# Edits to an antibody Fv against a replication factor C C-terminal domain-containing protein

The target is a metazoan replication factor C C-terminal domain-containing protein.

Target sequence: MIITEQSPKRYPFNDDQVVPDCEWEVFLCETAAMIITEQSPKRLLEVRGRYYELLTHCIPPDIILKRILNELVANCDGTLKAEVTQLAAQYQAQSQLSSKAIFHLEAFTAKFMRIYKQFLEEGLESMGF

Starting Fv, numbered sequentially along each chain: VH: QVQLVQSGAEVKKPGESVKVSCKASGYTSKIYYSHWVRQAPGQGLEWMGWILPQLGKTQYNEKFKGRVTITADKSTSTAYMELSSLRSEDTAVYYCARSEYKGPYWGQGTTVTVSS VL: DIQMTQSPSSLSASVGDRVTITCKASQNIDNKLAWYQQKPGKAPKLLISSASTLQSGVPSRFSGSGSGTDFTLTISSLQPEDFATYFCQQGYNEPYTFGQGTKVEIK

Here is the predicted structure of the unmutated complex.
Amino acid sequence: MIITEQSPKRYPFNDDQVVPDCEWEVFLCETAAMIITEQSPKRLLEVRGRYYELLTHCIPPDIILKRILNELVANCDGTLKAEVTQLAAQYQAQSQLSSKAIFHLEAFTAKFMRIYKQFLEEGLESMGF
Amino acid sequence: QVQLVQSGAEVKKPGESVKVSCKASGYTSKIYYSHWVRQAPGQGLEWMGWILPQLGKTQYNEKFKGRVTITADKSTSTAYMELSSLRSEDTAVYYCARSEYKGPYWGQGTTVTVSS
Amino acid sequence: DIQMTQSPSSLSASVGDRVTITCKASQNIDNKLAWYQQKPGKAPKLLISSASTLQSGVPSRFSGSGSGTDFTLTISSLQPEDFATYFCQQGYNEPYTFGQGTKVEIK
């Protein structure tokens, strides 16, 4: 784990009532990068462990999903961005109907990985290469 | 619309190396494959390899085993191909090509001449 | 490596003629075949992907067919701008390989 003692700056809506920038936001960015760089079952298990860590530090699941989505979408183009955004909305709605947040986070991540991997493979084939 | 502009022609001696650049301008996607393909005079096309800059992944044609290196600089949208230990048989036009969601783009070609 | 063999290596035709170029793969490549057009001093231009999918901006007189090992590019009514060299290329397995080319010349 590479979380530092000092948290990143709080959200733009908080002037410095002095809470340092939140370390969990850096941790989330790193988790998104792990998802983007590899779409394997081993990587999904590693990401699950990182989601568990966030949840045990009382980070709300809807915040985790929203922030992961923002980072993942920054790595998507065109129709992939729209598809991923729609997927996240579906899992956010399901999370509101269920008490098991880790299940929905993992399920979203697994589906994203499959969609993203397929998109990369189709991109290679788009020129006959 | 993406335009690929390659570096200028090169004249090299056997045993030297050449590094050809391919800069993309215009609207660029974050996810694309940059391929290198060469064509010897009067001959067909030969695929050399690709890079996926978003992930830093590469694949090479084993024919060039150990002699070709493909890299990219995401900040400048530029791909590079370096071919080492040049031989007269490496005399060719070297093309970069980009595959991405909206369609294929090709550079204008870079002539590399290897002569003693 | 998958070898791609084109026939014929060259042909002469007149404007308006129907032209057929064939490409044979040394093994099954499903539909992972592309057709390129190349004019002297220019980069290749993709015409057909996935054996039969016409690329945007390519005239409808171009068509592709085939699957497995035998593929055909057809130009239904040859135009003056179609005199060029045509290449097939497989995208099934690395290394991606090209046919030797078919030169289409004016008669």

All structures, and all judgments of whether an edit strengthens, weakens or preserves binding, are computed rather than measured.

## 1. Proline in place of VH Tyr101

Tyr101, in CDR-H3, packs against target Phe119. The proline mutant's predicted binding parallels that of the starting design, which remains the incumbent. Pro101 makes no persistent target contact, so the tyrosine's packing appears to contribute little in this setting.

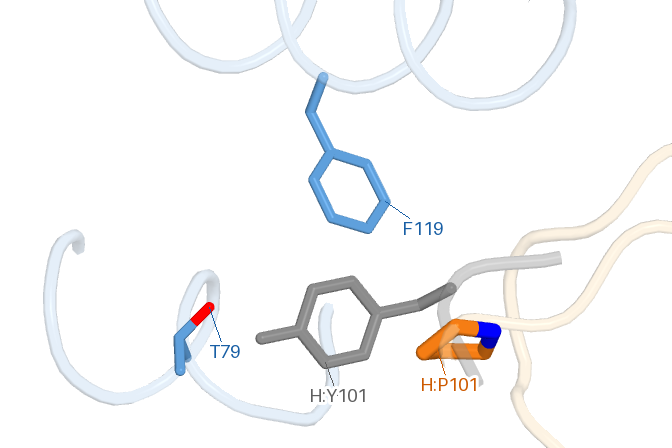
Proline in place of VH Tyr101 near target Thr79 and Phe119, with the old side chain gray, the new one orange and target residues blue. Here and below, any dashes link polar atoms that lie close in one sampled model; the discussion ignores those that don't recur across predictions.

## 2. Aspartate in place of VL Gly91

Gly91, in CDR-L3, only grazes target Gly128 and Phe129. In silico, the mutant's affinity declines relative to the incumbent, and the edit is dropped. No reliable binding pose emerges. Aspartate probably adds bulk and a poorly solvated charge beside the target's hydrophobic terminal residue.

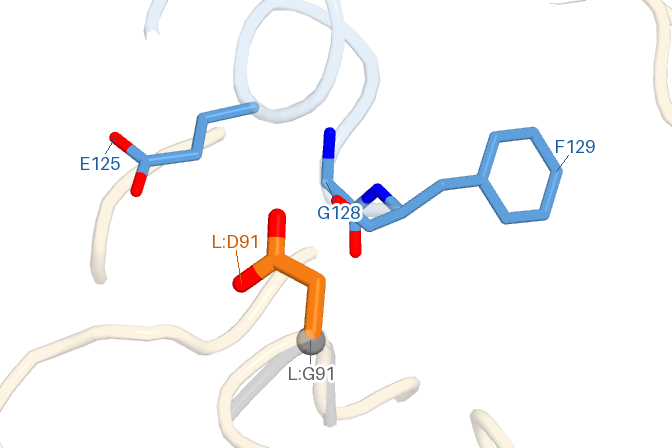
Aspartate in place of VL Gly91, overlaid on the earlier pose, with target Glu125, Gly128 and Phe129.

## 3. Alanine in place of VH Pro104

Pro104, in CDR-H3, rests against target Met127. Alanine is predicted to make the Fv bind better, and this mutant becomes the incumbent.

Ala104 packs against target Ser126, the backbone of VH Gly103 gains a hydrogen bond to that serine, and VH Tyr101 reaches target Glu122. Meanwhile, VH Ile31 loses its contacts with target Asp77 and Phe119, and VL Lys32 loses its salt bridge to target Glu125. Removing the proline ring may let CDR-H3 settle against the end of the target helix, outweighing those losses.

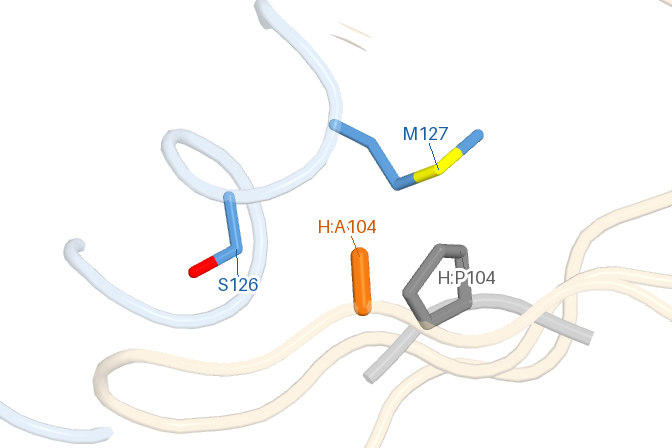
Alanine in place of VH Pro104, with target Ser126 and Met127.

## 4. Isoleucine in place of VH Tyr101

Tyr101 now lies against target Phe119 and Glu122. In the prediction, the isoleucine mutant looks about even with the incumbent, which stays.

Ile101 keeps both contacts, suggesting that an aromatic ring is unnecessary here. VH Ile31 recovers its contacts with target Asp77 and Phe119, and VH Lys57 hydrogen-bonds to the backbone of target Thr37, with no evident net benefit.

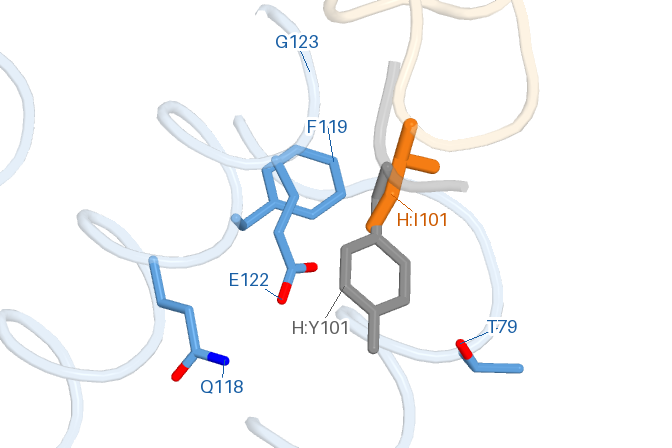
Isoleucine in place of VH Tyr101, with target Thr79, Gln118, Phe119, Glu122 and Gly123.

## 5. Valine in place of VL Tyr96

Tyr96, in CDR-L3, packs against target Phe129. Introducing valine is expected to lower binding sharply, and the edit is discarded. The mutant cannot be placed on the target with confidence. Tyr96 joins VH His35 and Trp47 in surrounding Phe129, and valine is probably too short to complete this aromatic pocket.

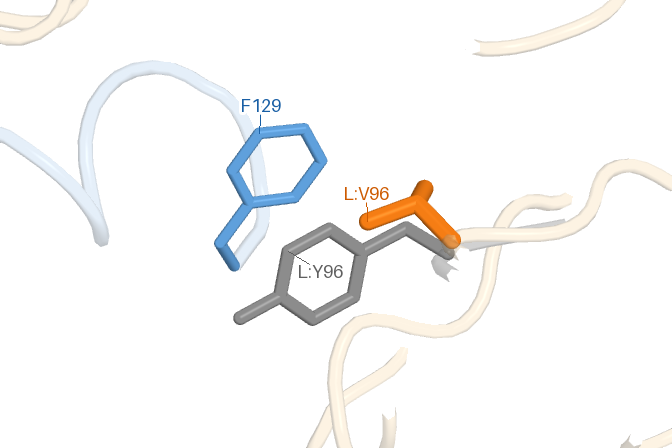
Valine in place of VL Tyr96, overlaid on the earlier pose, with target Phe129.

## 6. Leucine in place of VH Tyr101

The incumbent's Tyr101 contacts target Phe119 and Glu122. The leucine mutant underperforms the incumbent in predicted binding and is set aside.

Leu101 touches the same residues, and VH Ile31 again recovers its contacts, but VH Leu52 no longer packs against target Leu120. That loss may contribute, although the local contacts do not explain why leucine fares worse than isoleucine.

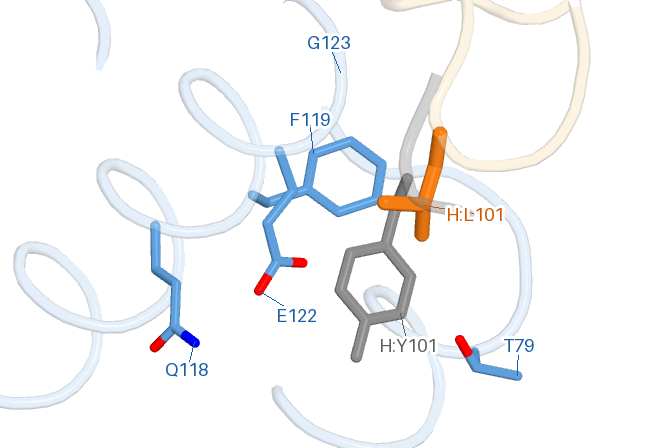
Leucine in place of VH Tyr101, with target Thr79, Gln118, Phe119, Glu122 and Gly123.

## 7. Valine in place of VH Lys30

Lys30, in CDR-H1, hydrogen-bonds to the backbone of target Ala74. It also packs against target Asp77 and bonds to it through its own backbone. Computed affinity falls far below the incumbent's, so lysine stays.

The mutant has no dependable pose. Valine lacks the reach, hydrogen-bond donor and positive charge that plausibly suit this acidic loop, and its branching could also distort CDR-H1.

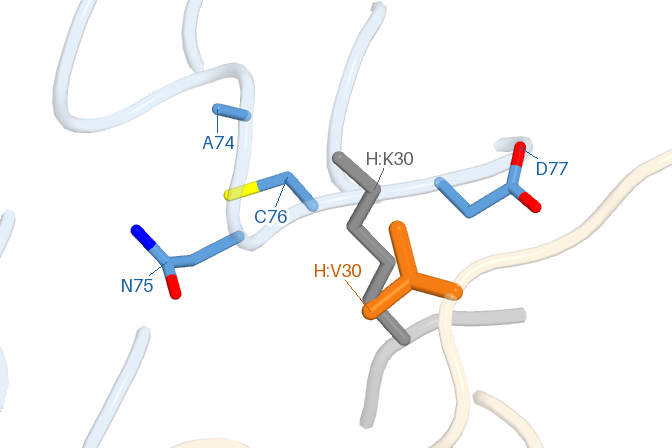
Valine in place of VH Lys30, with target Ala74, Asn75, Cys76 and Asp77.

## 8. Leucine in place of VH Ser29

Ser29, in CDR-H1, hydrogen-bonds to target Asp77. With leucine, the Fv is predicted to bind about as well, and the incumbent is unchanged.

Leu29 packs against Asp77 instead, while VH Ile31 regains its backbone bond to that aspartate and its contact with target Phe119. The serine's bond appears either dispensable or offset by these gains.

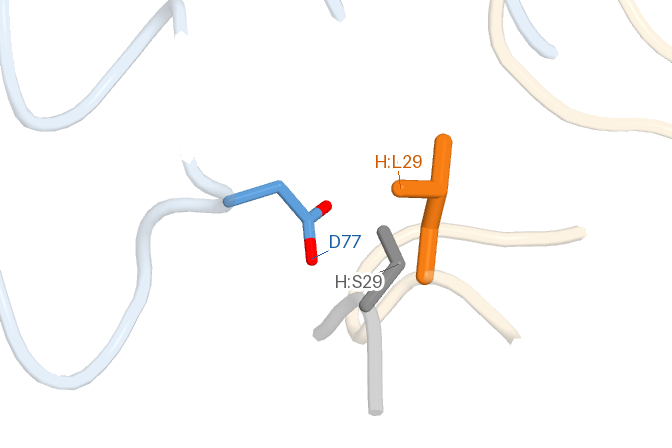
Leucine in place of VH Ser29, with target Asp77.

## 9. Proline in place of VH Tyr101, alongside VH Ala104

The edit from trial 1 is now made in the Ala104 background, where Tyr101 touches target Phe119 and Glu122. The mutant looks like an improvement in modelled binding and becomes the incumbent.

Pro101 keeps both contacts and adds target Gly123, while VH Ala104 leaves target Ser126. VH Ile31 recovers its contacts, but it also does so in mutants that bring no gain. More likely, the compact ring fits the helix surface exposed at Gly123 and steadies CDR-H3. The contrast with trial 1 suggests that this fit depends on first replacing Pro104.

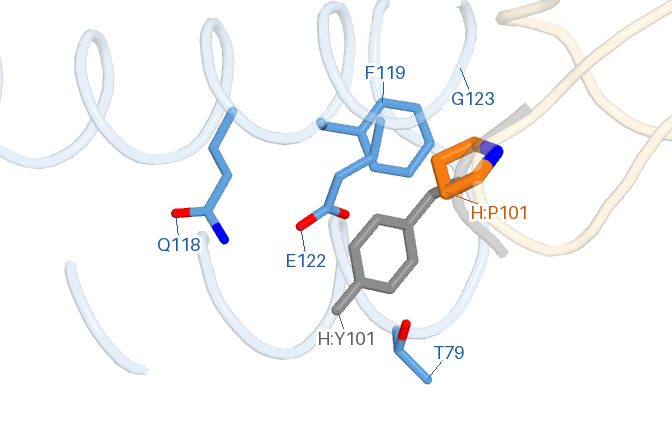
Proline in place of VH Tyr101, with target Thr79, Gln118, Phe119, Glu122 and Gly123.

## 10. Phenylalanine in place of VH Tyr33

Tyr33, in CDR-H1, covers target Leu120, Gly123 and Leu124 and hydrogen-bonds to the Leu120 backbone. Introducing phenylalanine is expected to leave binding essentially intact, and the incumbent stands.

Phe33 preserves the packing without the hydroxyl bond. Hydrogen bonds from VH Ile31, VH Gly103 and VL Gln89 to the target also disappear, while VH Gln54 gains one to the backbone of target Asn75. The ring thus seems more important than the hydroxyl.

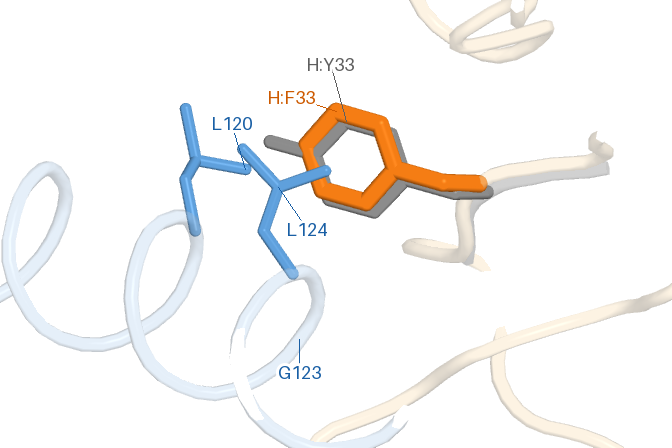
Phenylalanine in place of VH Tyr33, with target Leu120, Gly123 and Leu124.

## 11. Lysine in place of VH Tyr33

The same tyrosine, with its ring across target Leu120, Gly123 and Leu124, is edited again. The lysine mutant's predicted binding trails the incumbent's by a wide margin, and it is not kept.

No convincing pose is found. Unlike phenylalanine, lysine offers no flat face to this nonpolar patch and would probably bury an unpaired charge there.

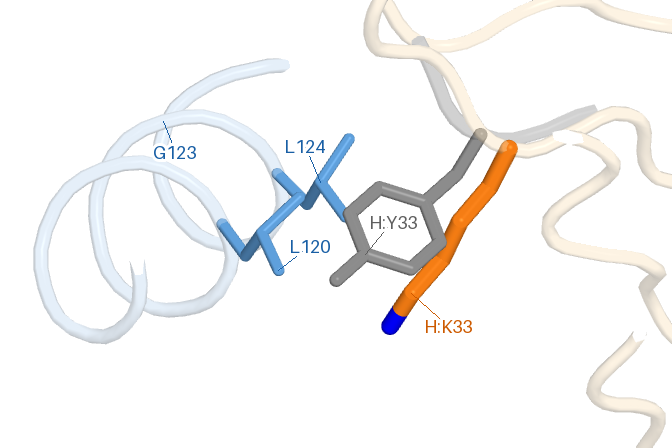
Lysine in place of VH Tyr33, with target Leu120, Gly123 and Leu124.

## 12. Phenylalanine in place of VH Leu55

Leu55, in CDR-H2, packs against target Ile36. In silico, affinity declines relative to the incumbent, so leucine is retained.

Phe55 still touches Ile36 and also reaches target Asn75 and Tyr116. These added contacts do not account for the decline, though the larger, more rigid side chain may fit with some strain.

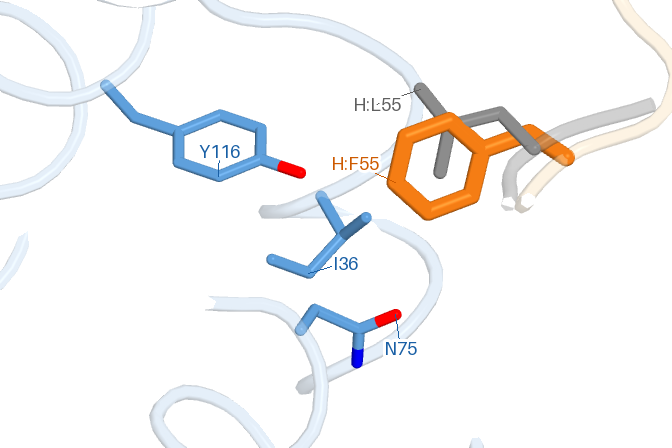
Phenylalanine in place of VH Leu55, with target Ile36, Asn75 and Tyr116.

## 13. Proline in place of VH Ser99

Ser99, in CDR-H3, hydrogen-bonds to the backbone of target Gly123 and packs against target Met127. Proline is predicted to make the Fv bind far worse, and the edit is rejected.

The mutant's placement on the target is uncertain. Proline cannot donate a hydrogen bond, and its constrained backbone may bend the loop away from the helix.

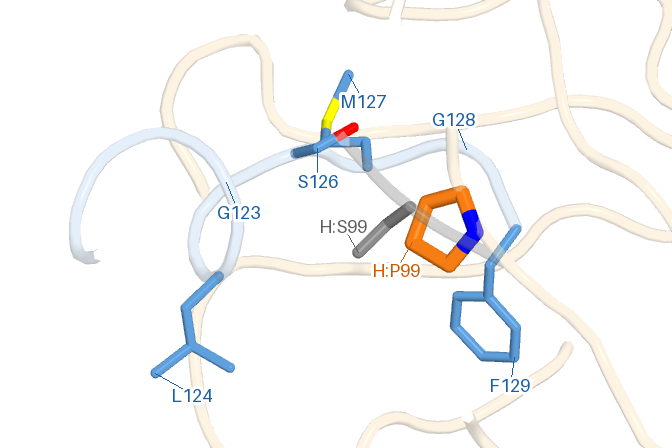
Proline in place of VH Ser99, with target Gly123, Leu124, Ser126, Met127, Gly128 and Phe129.

## 14. Threonine in place of VH Ile31

Ile31, in CDR-H1, packs against target Asn75 and Phe119, and its backbone hydrogen-bonds to target Asp77. The mutant looks level with the incumbent in computed affinity and does not replace it.

Thr31 loses the Asn75 contact but keeps the others. Threonine shares isoleucine's branching near the backbone, which may be sufficient here.

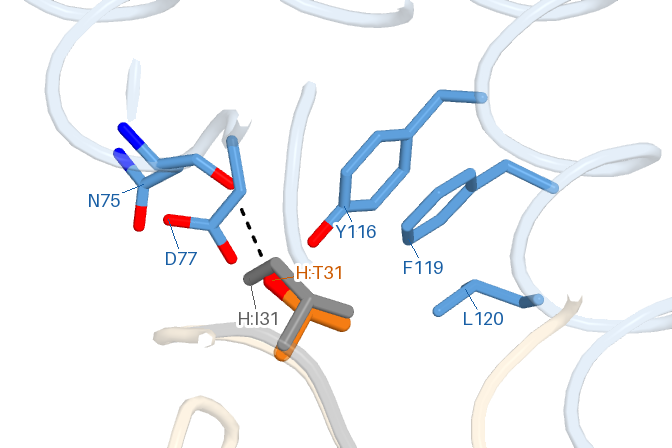
Threonine in place of VH Ile31, with target Asn75, Asp77, Tyr116, Phe119 and Leu120.

## The best design

The best design carries alanine in place of VH Pro104 and proline in place of VH Tyr101. It is predicted to bind far better than the starting Fv, with moderate confidence in the modelled interface.

Final sequence: VH: QVQLVQSGAEVKKPGESVKVSCKASGYTSKIYYSHWVRQAPGQGLEWMGWILPQLGKTQYNEKFKGRVTITADKSTSTAYMELSSLRSEDTAVYYCARSEPKGAYWGQGTTVTVSS VL: DIQMTQSPSSLSASVGDRVTITCKASQNIDNKLAWYQQKPGKAPKLLISSASTLQSGVPSRFSGSGSGTDFTLTISSLQPEDFATYFCQQGYNEPYTFGQGTKVEIK

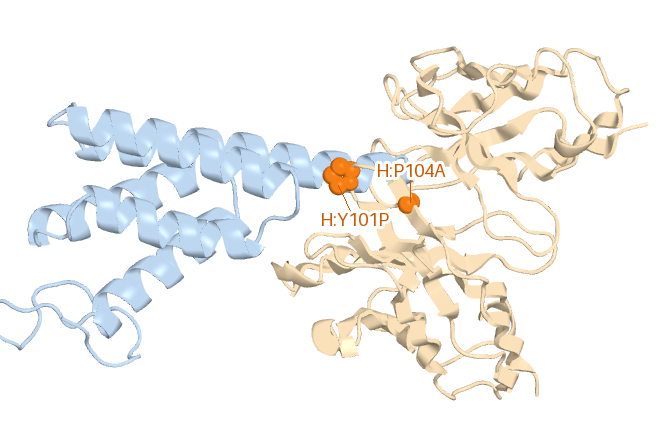
The final complex, with the target pale blue, the Fv pale orange and side chains that differ from the start as orange spheres.

## What the predictions favor

The modelled interface centers on the target's C-terminal helix and tail. Target Phe129 sits among VH His35, VH Trp47 and VL Tyr96, and the predictions favor keeping the ring at VL 96 and glycine at nearby VL 91. Target Met127 packs against VH His35, Ala97, Ser99, Ala104 and Trp106. The patch formed by target Leu120, Gly123 and Leu124 favors an aromatic residue at VH 33, with or without a hydroxyl.

In CDR-H3, the favored combination is a hydrogen-bonding serine at 99, a compact proline at 101 and a small alanine at 104. Near target Asp77, the long, basic Lys30 of VH is preferred, whereas VH 29 tolerates leucine and VH 31 tolerates threonine. Against target Ile36, leucine suits VH 55 better than phenylalanine.

The predictions argue against charges at VH 33 or VL 91, valine at VH 30 or VL 96, proline at VH 99 and leucine at VH 101. Additional contacts alone do not ensure better predicted binding, and an edit that is neutral in one loop context can help in another.